Researcher: The target is an isochorismatase-like domain-containing protein from Candidatus Schekmanbacteria, with this sequence: MKRSSRIINKNDTALVIVDVQEKFYPYVENKDEIKNKIIKLLKTAKLFSIPVVITEHYPKGLGKTIDEIANVIKEIPIIEKVTFSCCGSGDFGFSMKSIGKKEIIVCGIETHICVAQTVFDLLENGFKVFVMADGVSSRNSVDHDIAIERMKTEGAVISTTEAIMYELMENAGTPLFKKFLKLVKD

The starting minibinder is: STRRDEDELLRLFERLLDSGMSEEEAFDEVVRRAKRIFDDDDFADFLAQLASYAAAVIQERKRR

Computed backbone of the complex, before any changes:
Amino acid sequence: MKRSSRIINKNDTALVIVDVQEKFYPYVENKDEIKNKIIKLLKTAKLFSIPVVITEHYPKGLGKTIDEIANVIKEIPIIEKVTFSCCGSGDFGFSMKSIGKKEIIVCGIETHICVAQTVFDLLENGFKVFVMADGVSSRNSVDHDIAIERMKTEGAVISTTEAIMYELMENAGTPLFKKFLKLVKD
Amino acid sequence: STRRDEDELLRLFERLLDSGMSEEEAFDEVVRRAKRIFDDDDFADFLAQLASYAAAVIQERKRR
């Protein structure tokens, strides 16, 4: 039986983390939960050698990506921008082209602004996009909830961190499963 | 009012830049003042507004 193309393919995947910055992060709903989910996604990406890109919106004002995220993997590319969509940045476009992956996991803040606009632009440019509903947030739940529905309607796959982790793992019978299980239990 | 205070703080950012303050220092000073004026919800909304405003102001000044 052929594996469904609806399931994420680890060999064609990149992770994009949007704008989880020191001065703004404290004000989103569920901040500790999304932080923990993003850390799990990062550690999973490391386990499967999945490329990661971090973006920062106007970091001279909003500060750097929070240390708990930035320090998980050595030498993660960080793209600074002032566009709401990450795709409005030439540096981001070049990075995604260089990475050469067609399936993108998206997490970060805010769901209804930079995340949503990035997802719509990624979809417009032929990417398959997996939005981590438990890895995105906004200052209020109405903006978040409506943005999730809008991204779903436009063809993004709405999923969760644990669901994506198990899709990337695929098979409990592989040598990596013990390491993987430790990440799930974190 | 909240709107009047927000507008005054955005203009303060520009005045601090005009006085020779770096964009980081000017941003941080406006943030410190906003924290004293606004509750947490209003502050978070202002911080989002300030980031967009500051980015636009800085880009415009580079084009001059």

Modeller: All structures and binding outcomes here are computed predictions, not experimental measurements.

Researcher: The first trial is E23I with A51Y. In the binder's second helix, Glu23 hydrogen-bonds to target Tyr58 and forms a salt bridge with Lys60. In its third helix, Ala51 rests against target Leu62. What happens?

Modeller: The variant is far inferior to the starting design by the score, and has no reliably predicted binding mode. Isoleucine can make neither polar interaction, and tyrosine may be too large for the space beside Leu62. Either could be responsible.

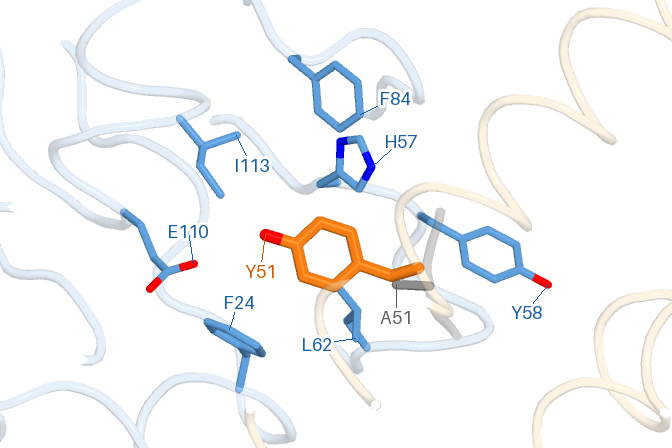
A51Y, with the old side chain in gray, the new one in orange and target residues, including Phe24, Tyr58 and Leu62, in blue. Dashes in these pictures mark polar contacts in a single prediction; the discussion ignores those that don't recur across predictions.

Researcher: Back on the starting design, what about E24D and A54M? Binder Glu24 lies against target Lys60, and binder Ala54 against target Tyr58.

Modeller: This pair is inferior by the score. Asp24 takes over the hydrogen bond to Tyr58 and the salt bridge to Lys60, while binder Glu23 loses both. Met54 still meets Tyr58. Binder Lys35 and Ser52 gain contacts with target Tyr27 and Phe84, but these apparently do not offset the rearrangement or methionine's bulk.

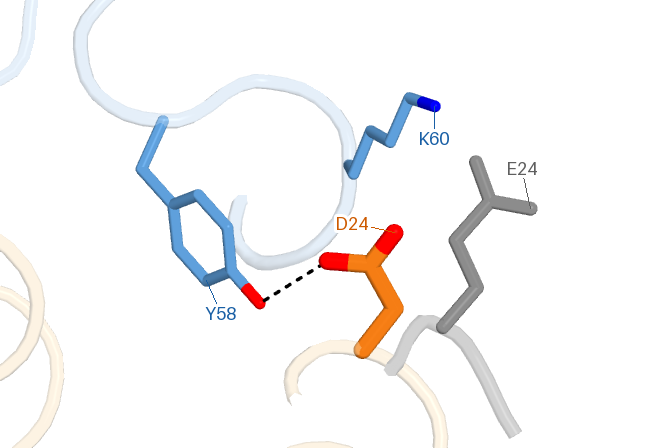
E24D beside target Tyr58 and Lys60.

Researcher: Next come F27H, A44S and A51G. The binder's Phe27 covers target Tyr58 and Gly61, its Ala44 touches target Tyr27 and Arg139, and its Ala51 meets Leu62.

Modeller: By the score, the result is far inferior, and its placement on the target is uncertain. Histidine and serine are more polar than the residues they replace, and glycine removes a methyl group, so lost hydrophobic contact is a plausible cause.

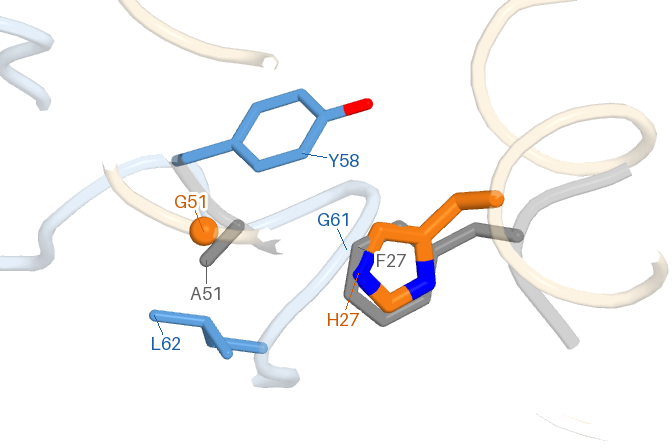
F27H and A51G with target Tyr58, Gly61 and Leu62.

Researcher: How do E23D and L47V fare? Binder Glu23 holds target Tyr58 and Lys60, while Leu47, on the third helix, lies against target Phe24 and Leu62.

Modeller: They are far inferior by the score, with no dependable complex. Both side chains become shorter and may fall short of their partners. Valine also suits a helix less well than leucine.

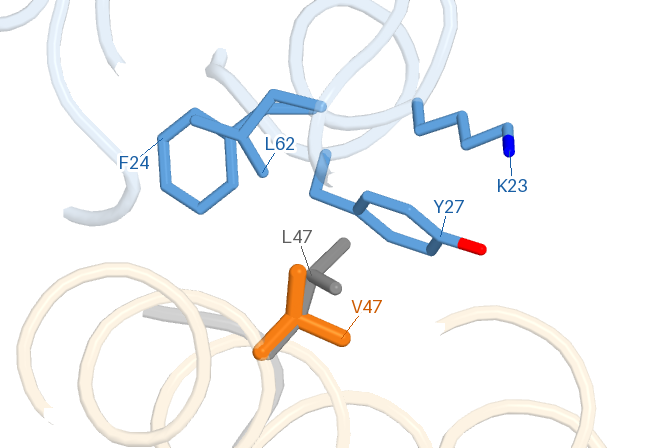
L47V among target Lys23, Phe24, Tyr27 and Leu62.

Researcher: Take E24M and A44L. Binder Glu24 is next to target Lys60, and binder Ala44 next to target Tyr27 and Arg139.

Modeller: The design is far inferior by the score and cannot be placed with confidence. Methionine removes a negative charge near the lysine, and leucine may crowd a spot where the helix runs close to the target.

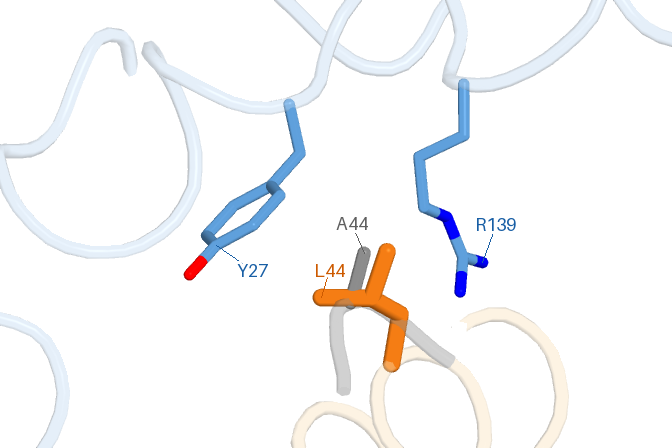
A44L beside target Tyr27 and Arg139.

Researcher: Now L47M, A51Y and A54S, all along one face of the binder's third helix. The original residues touch target Phe24 and Leu62, Leu62 alone, and Tyr58, respectively.

Modeller: This combination is far inferior by the score, without a trustworthy bound structure. Tyr51 is common to this trial and the first, which points toward crowding there, though its companion edits could contribute.

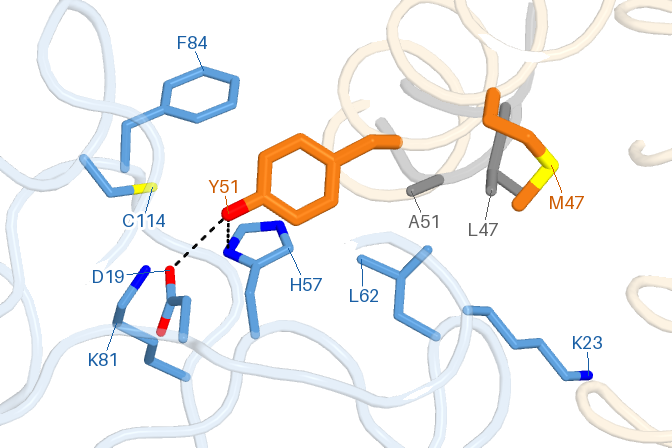
A51Y and L47M with target residues including Lys23, His57, Leu62 and Phe84.

Researcher: What about F43V with A44G? Both binder residues contact target Tyr27, and Ala44 also reaches Arg139.

Modeller: The pair is superior by the score and becomes the running best. Val43 keeps the contact with Tyr27, while Gly44 only grazes target Phe24, Tyr27 and Arg139. Binder Ala55 loses touch with target Tyr58. Less bulk may let the helix settle more comfortably beside Tyr27, but neither edit can claim the gain alone.

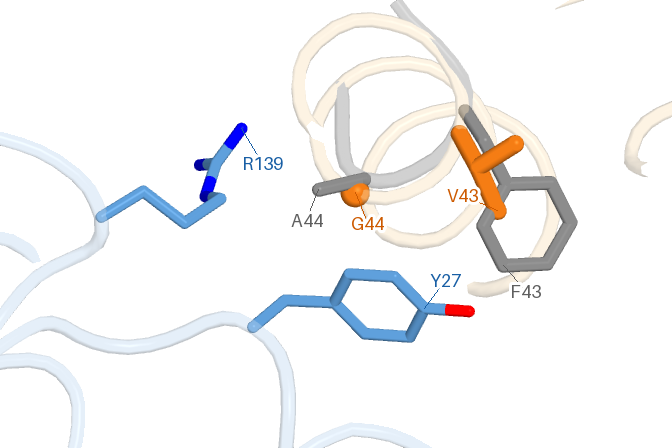
A44G and F43V near target Tyr27 and Arg139.

Researcher: On that design, consider K35R and L47M. Binder Lys35 brushes target Tyr27, and binder Leu47 now contacts target Phe24, Tyr27 and Leu62.

Modeller: They are about level by the score, so neither is kept. Arg35 adds a hydrogen bond to Tyr27, and Met47 keeps all of leucine's partners. A flexible hydrophobic residue of similar size seems acceptable at 47, which makes L47M a less likely cause of the earlier setback.

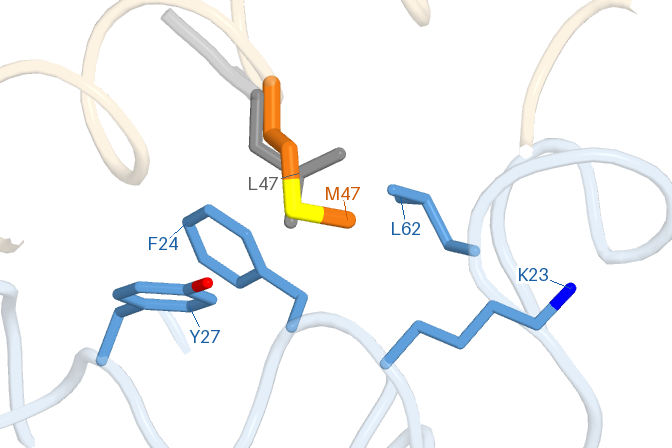
L47M among target Lys23, Phe24, Tyr27 and Leu62.

Researcher: Then R3P, S52P and A55I. Arg3, in the binder's first helix, has no lasting target contact. Its Ser52 skims target Phe84, and its Ala55 touches target Val82.

Modeller: The score is essentially unchanged, and the running best stays. The prolines add no contacts. Ile55 reaches Tyr58 as well as Val82, and binder Glu23 leans onto Tyr58 too, but binder Leu47 and Ala48 lose target Leu62 and Phe24, respectively. Proline in mid-helix may distort the backbone enough to cancel a gain.

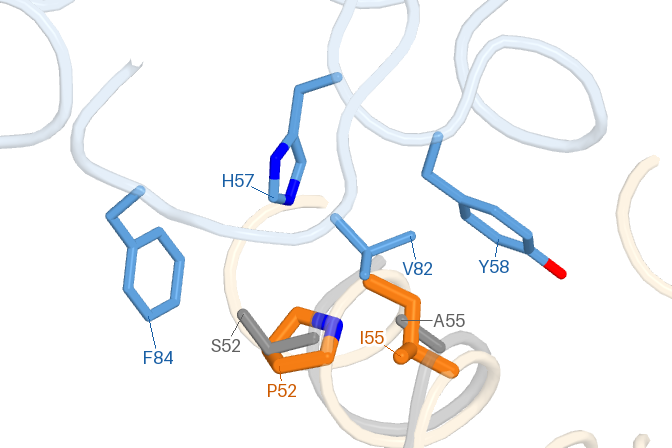
A55I and S52P with target His57, Tyr58, Val82 and Phe84.

Researcher: What do G44A and Q59A do? Binder Gly44 has only faint contact with target Phe24, Tyr27 and Arg139, as does binder Gln59 with target Val82.

Modeller: They are inferior by the score. Ala44 regains its contacts with Tyr27 and Arg139, and Ala59 makes no steady contact. That fits a preference for minimal bulk at 44, although losing the glutamine could also matter.

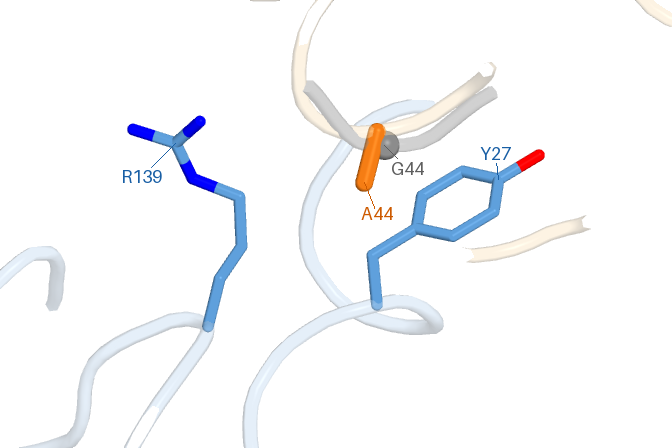
G44A beside target Tyr27 and Arg139.

Researcher: Next is E23Q with A55I. Binder Glu23 has its hydrogen bond to target Tyr58 and salt bridge to Lys60, and binder Ala55 meets Val82.

Modeller: Superior by the score, this becomes the running best. Gln23 gives up the salt bridge but keeps the hydrogen bond and lies against both partners. Ile55 spans target His57, Tyr58 and Val82. A larger hydrophobic side chain probably fills that patch better, though its effect is not isolated.

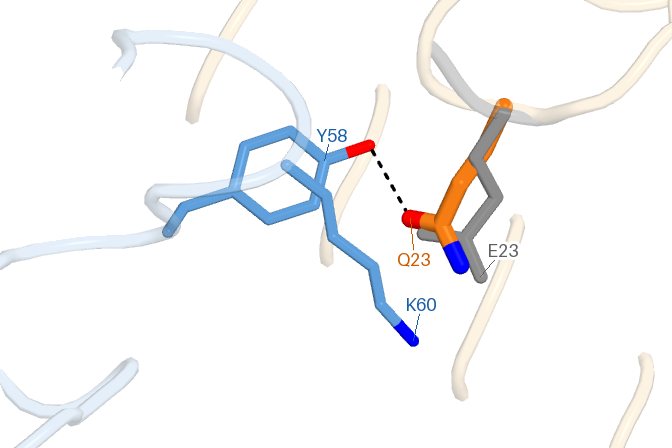
E23Q beside target Tyr58 and Lys60.

Researcher: From there, how about D45E and A51M? Binder Asp45 forms a salt bridge with target Arg139, and binder Ala51 sits against Leu62.

Modeller: That variant is far inferior by the score. Glu45 keeps the salt bridge and Met51 adds contact with target Phe24, but binder Gln23 no longer rests against Tyr58. As with tyrosine, a large residue at 51 may wedge the surfaces apart despite touching more of the target.

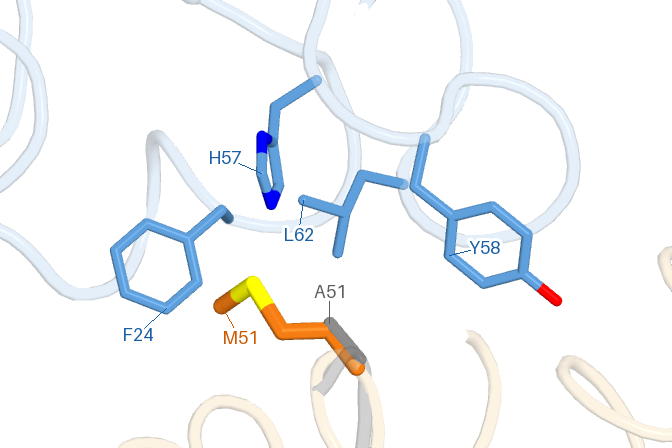
A51M among target Phe24, His57, Tyr58 and Leu62.

Researcher: Consider F27Y and A48K. The binder's Phe27 contacts target Tyr58, Gly61 and Leu62, and its Ala48 contacts target Phe24.

Modeller: By the score these are far inferior, and no convincing binding mode emerges. Both bring polar groups into largely nonpolar contacts. The hydroxyl may lack room or a partner, and lysine's length and charge probably sit poorly against Phe24.

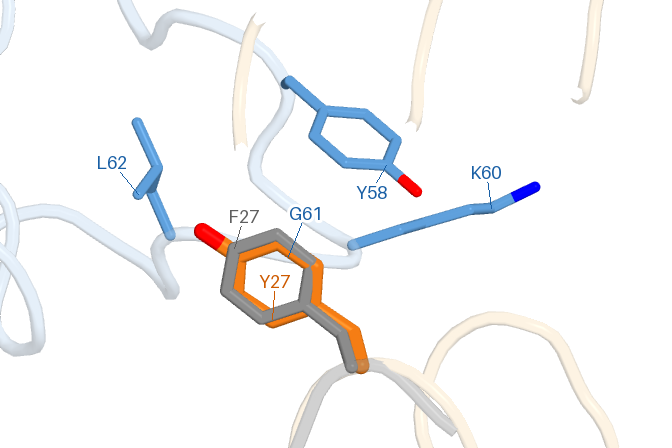
F27Y, laid onto the earlier design's pose, with target Tyr58, Lys60, Gly61 and Leu62.

Researcher: And D40P with R64Q? Asp40, early in the binder's third helix, grazes target Tyr27. Arg64, at the binder's tail, has no steady partner.

Modeller: The outcome is inferior by the score. Pro40 still grazes Tyr27, Gln64 stays free, and binder Gln23 loses its close fit against Tyr58. Contacts at the edited sites do not explain the drop.

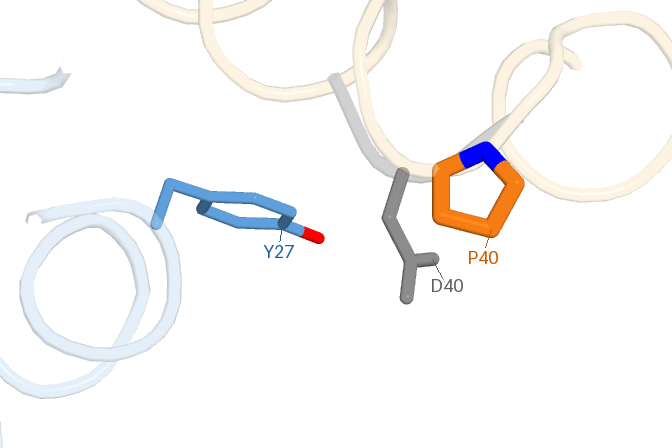
D40P near target Tyr27.

Researcher: What about Q23L and D45N? Binder Gln23 hydrogen-bonds to target Tyr58 and touches Lys60, while binder Asp45 pairs with target Arg139.

Modeller: These too are inferior by the score. Leu23 touches both partners but cannot make the hydrogen bond, and Asn45 replaces the salt bridge with a neutral hydrogen bond. Binder Ile58 gains contact with target Tyr58, apparently too little to repay the weakened polar interactions.

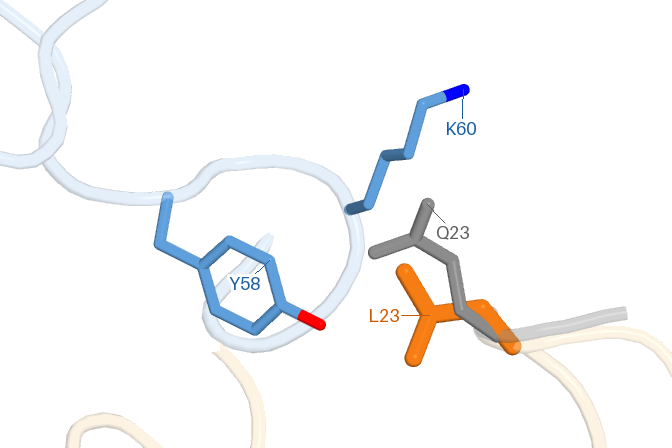
Q23L beside target Tyr58 and Lys60.

Researcher: Now Q23E, V31D and D42Q. Binder Gln23 engages target Tyr58 and Lys60, whereas binder Val31 and Asp42 have no regular target contact.

Modeller: The set is superior by the score and is carried forward. Glu23 restores the salt bridge to Lys60 and keeps its Tyr58 contacts. Asp31 lightly touches target Lys23, Gln42 stays clear, and binder Asp40 settles against target Tyr27. Acids near the two lysines plausibly help, which suggests the earlier gain owed more to Ile55 than to Gln23.

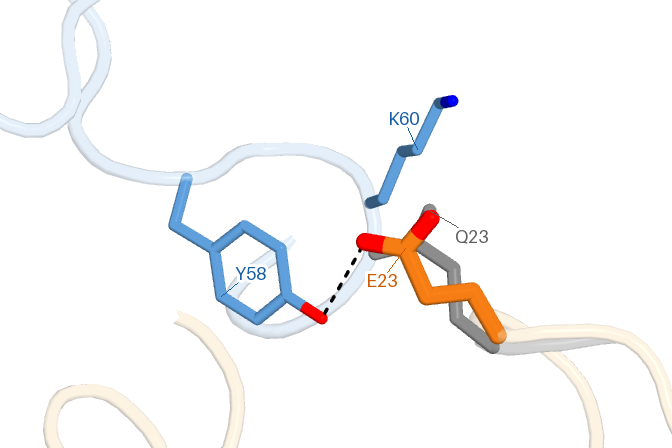
Q23E beside target Tyr58 and Lys60.

Researcher: How do E23N and V43I compare? Binder Glu23 again bonds to target Tyr58 and Lys60, and binder Val43 contacts target Tyr27.

Modeller: They are inferior to the running best by the score. Asn23 keeps the hydrogen bond but lacks the charge. Ile43 still meets Tyr27, while binder Asp40 loses that contact. The missing salt bridge or the added bulk could be the cause.

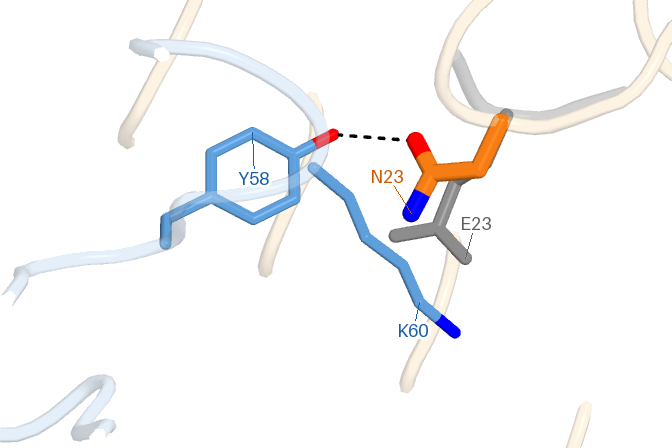
E23N beside target Tyr58 and Lys60.

Researcher: What of V43F with S52P? Binder Val43 lies against target Tyr27, and binder Ser52 just reaches target Phe84.

Modeller: This design is inferior by the score. Phe43 touches Tyr27, and Pro52 still skims Phe84. Binder Leu47 trades target Tyr27 for Lys23 and Leu62, and binder Phe27 loses Leu62. The larger ring may shift the helix, though proline could too.

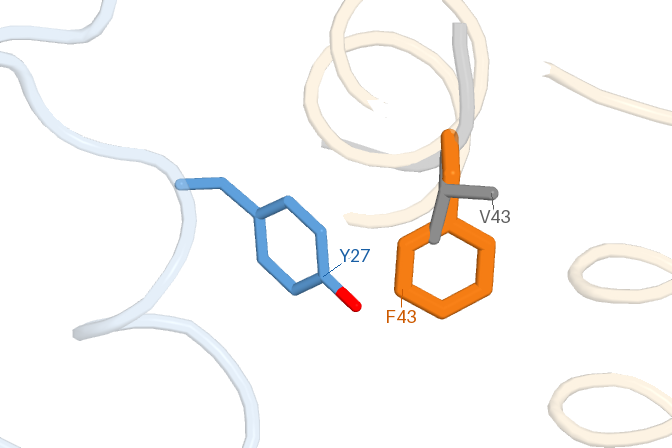
V43F beside target Tyr27.

Researcher: Which design is best overall?

Modeller: The one from the Q23E, V31D and D42Q trial. It is far superior to the start by the score, has a confidently predicted interface, and differs by V31D, D42Q, F43V, A44G and A55I: STRRDEDELLRLFERLLDSGMSEEEAFDEVDRRAKRIFDDDQVGDFLAQLASYAIAVIQERKRR

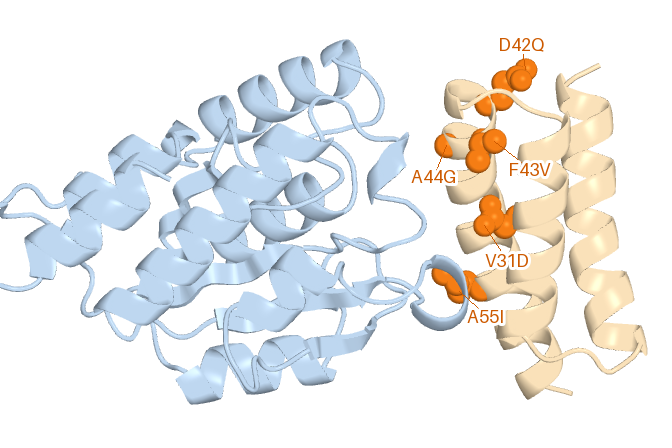
The final complex, with the target in pale blue, the binder in pale orange and side chains that differ from the start as orange spheres.

Researcher: What does this target want from a binder?

Modeller: The predictions favor a close-fitting hydrophobic face on the binder's second and third helices. Phe27 covers target Tyr58, Gly61 and Leu62. Leucine, or perhaps methionine, at 47 meets target Phe24 and Tyr27, and Ile55 fills the patch at His57, Tyr58 and Val82. Small residues are favored between and beside them: alanine at binder positions 48, 51 and 54, and Val43 with Gly44 near target Tyr27.

Around that face, the predictions favor acids opposite the target's basic residues: binder Glu23 and Glu24 by Lys60, with Glu23 also bonding to Tyr58, Asp28 and possibly Asp31 by Lys23, and Asp45 by Arg139.

They disfavor bulk at binder positions 43, 44 and especially 51, polar replacements at 27 or 48, a shortened side chain at 47, and hydrophobic residues at 23. Because edits always come in groups, each of these preferences is an inference.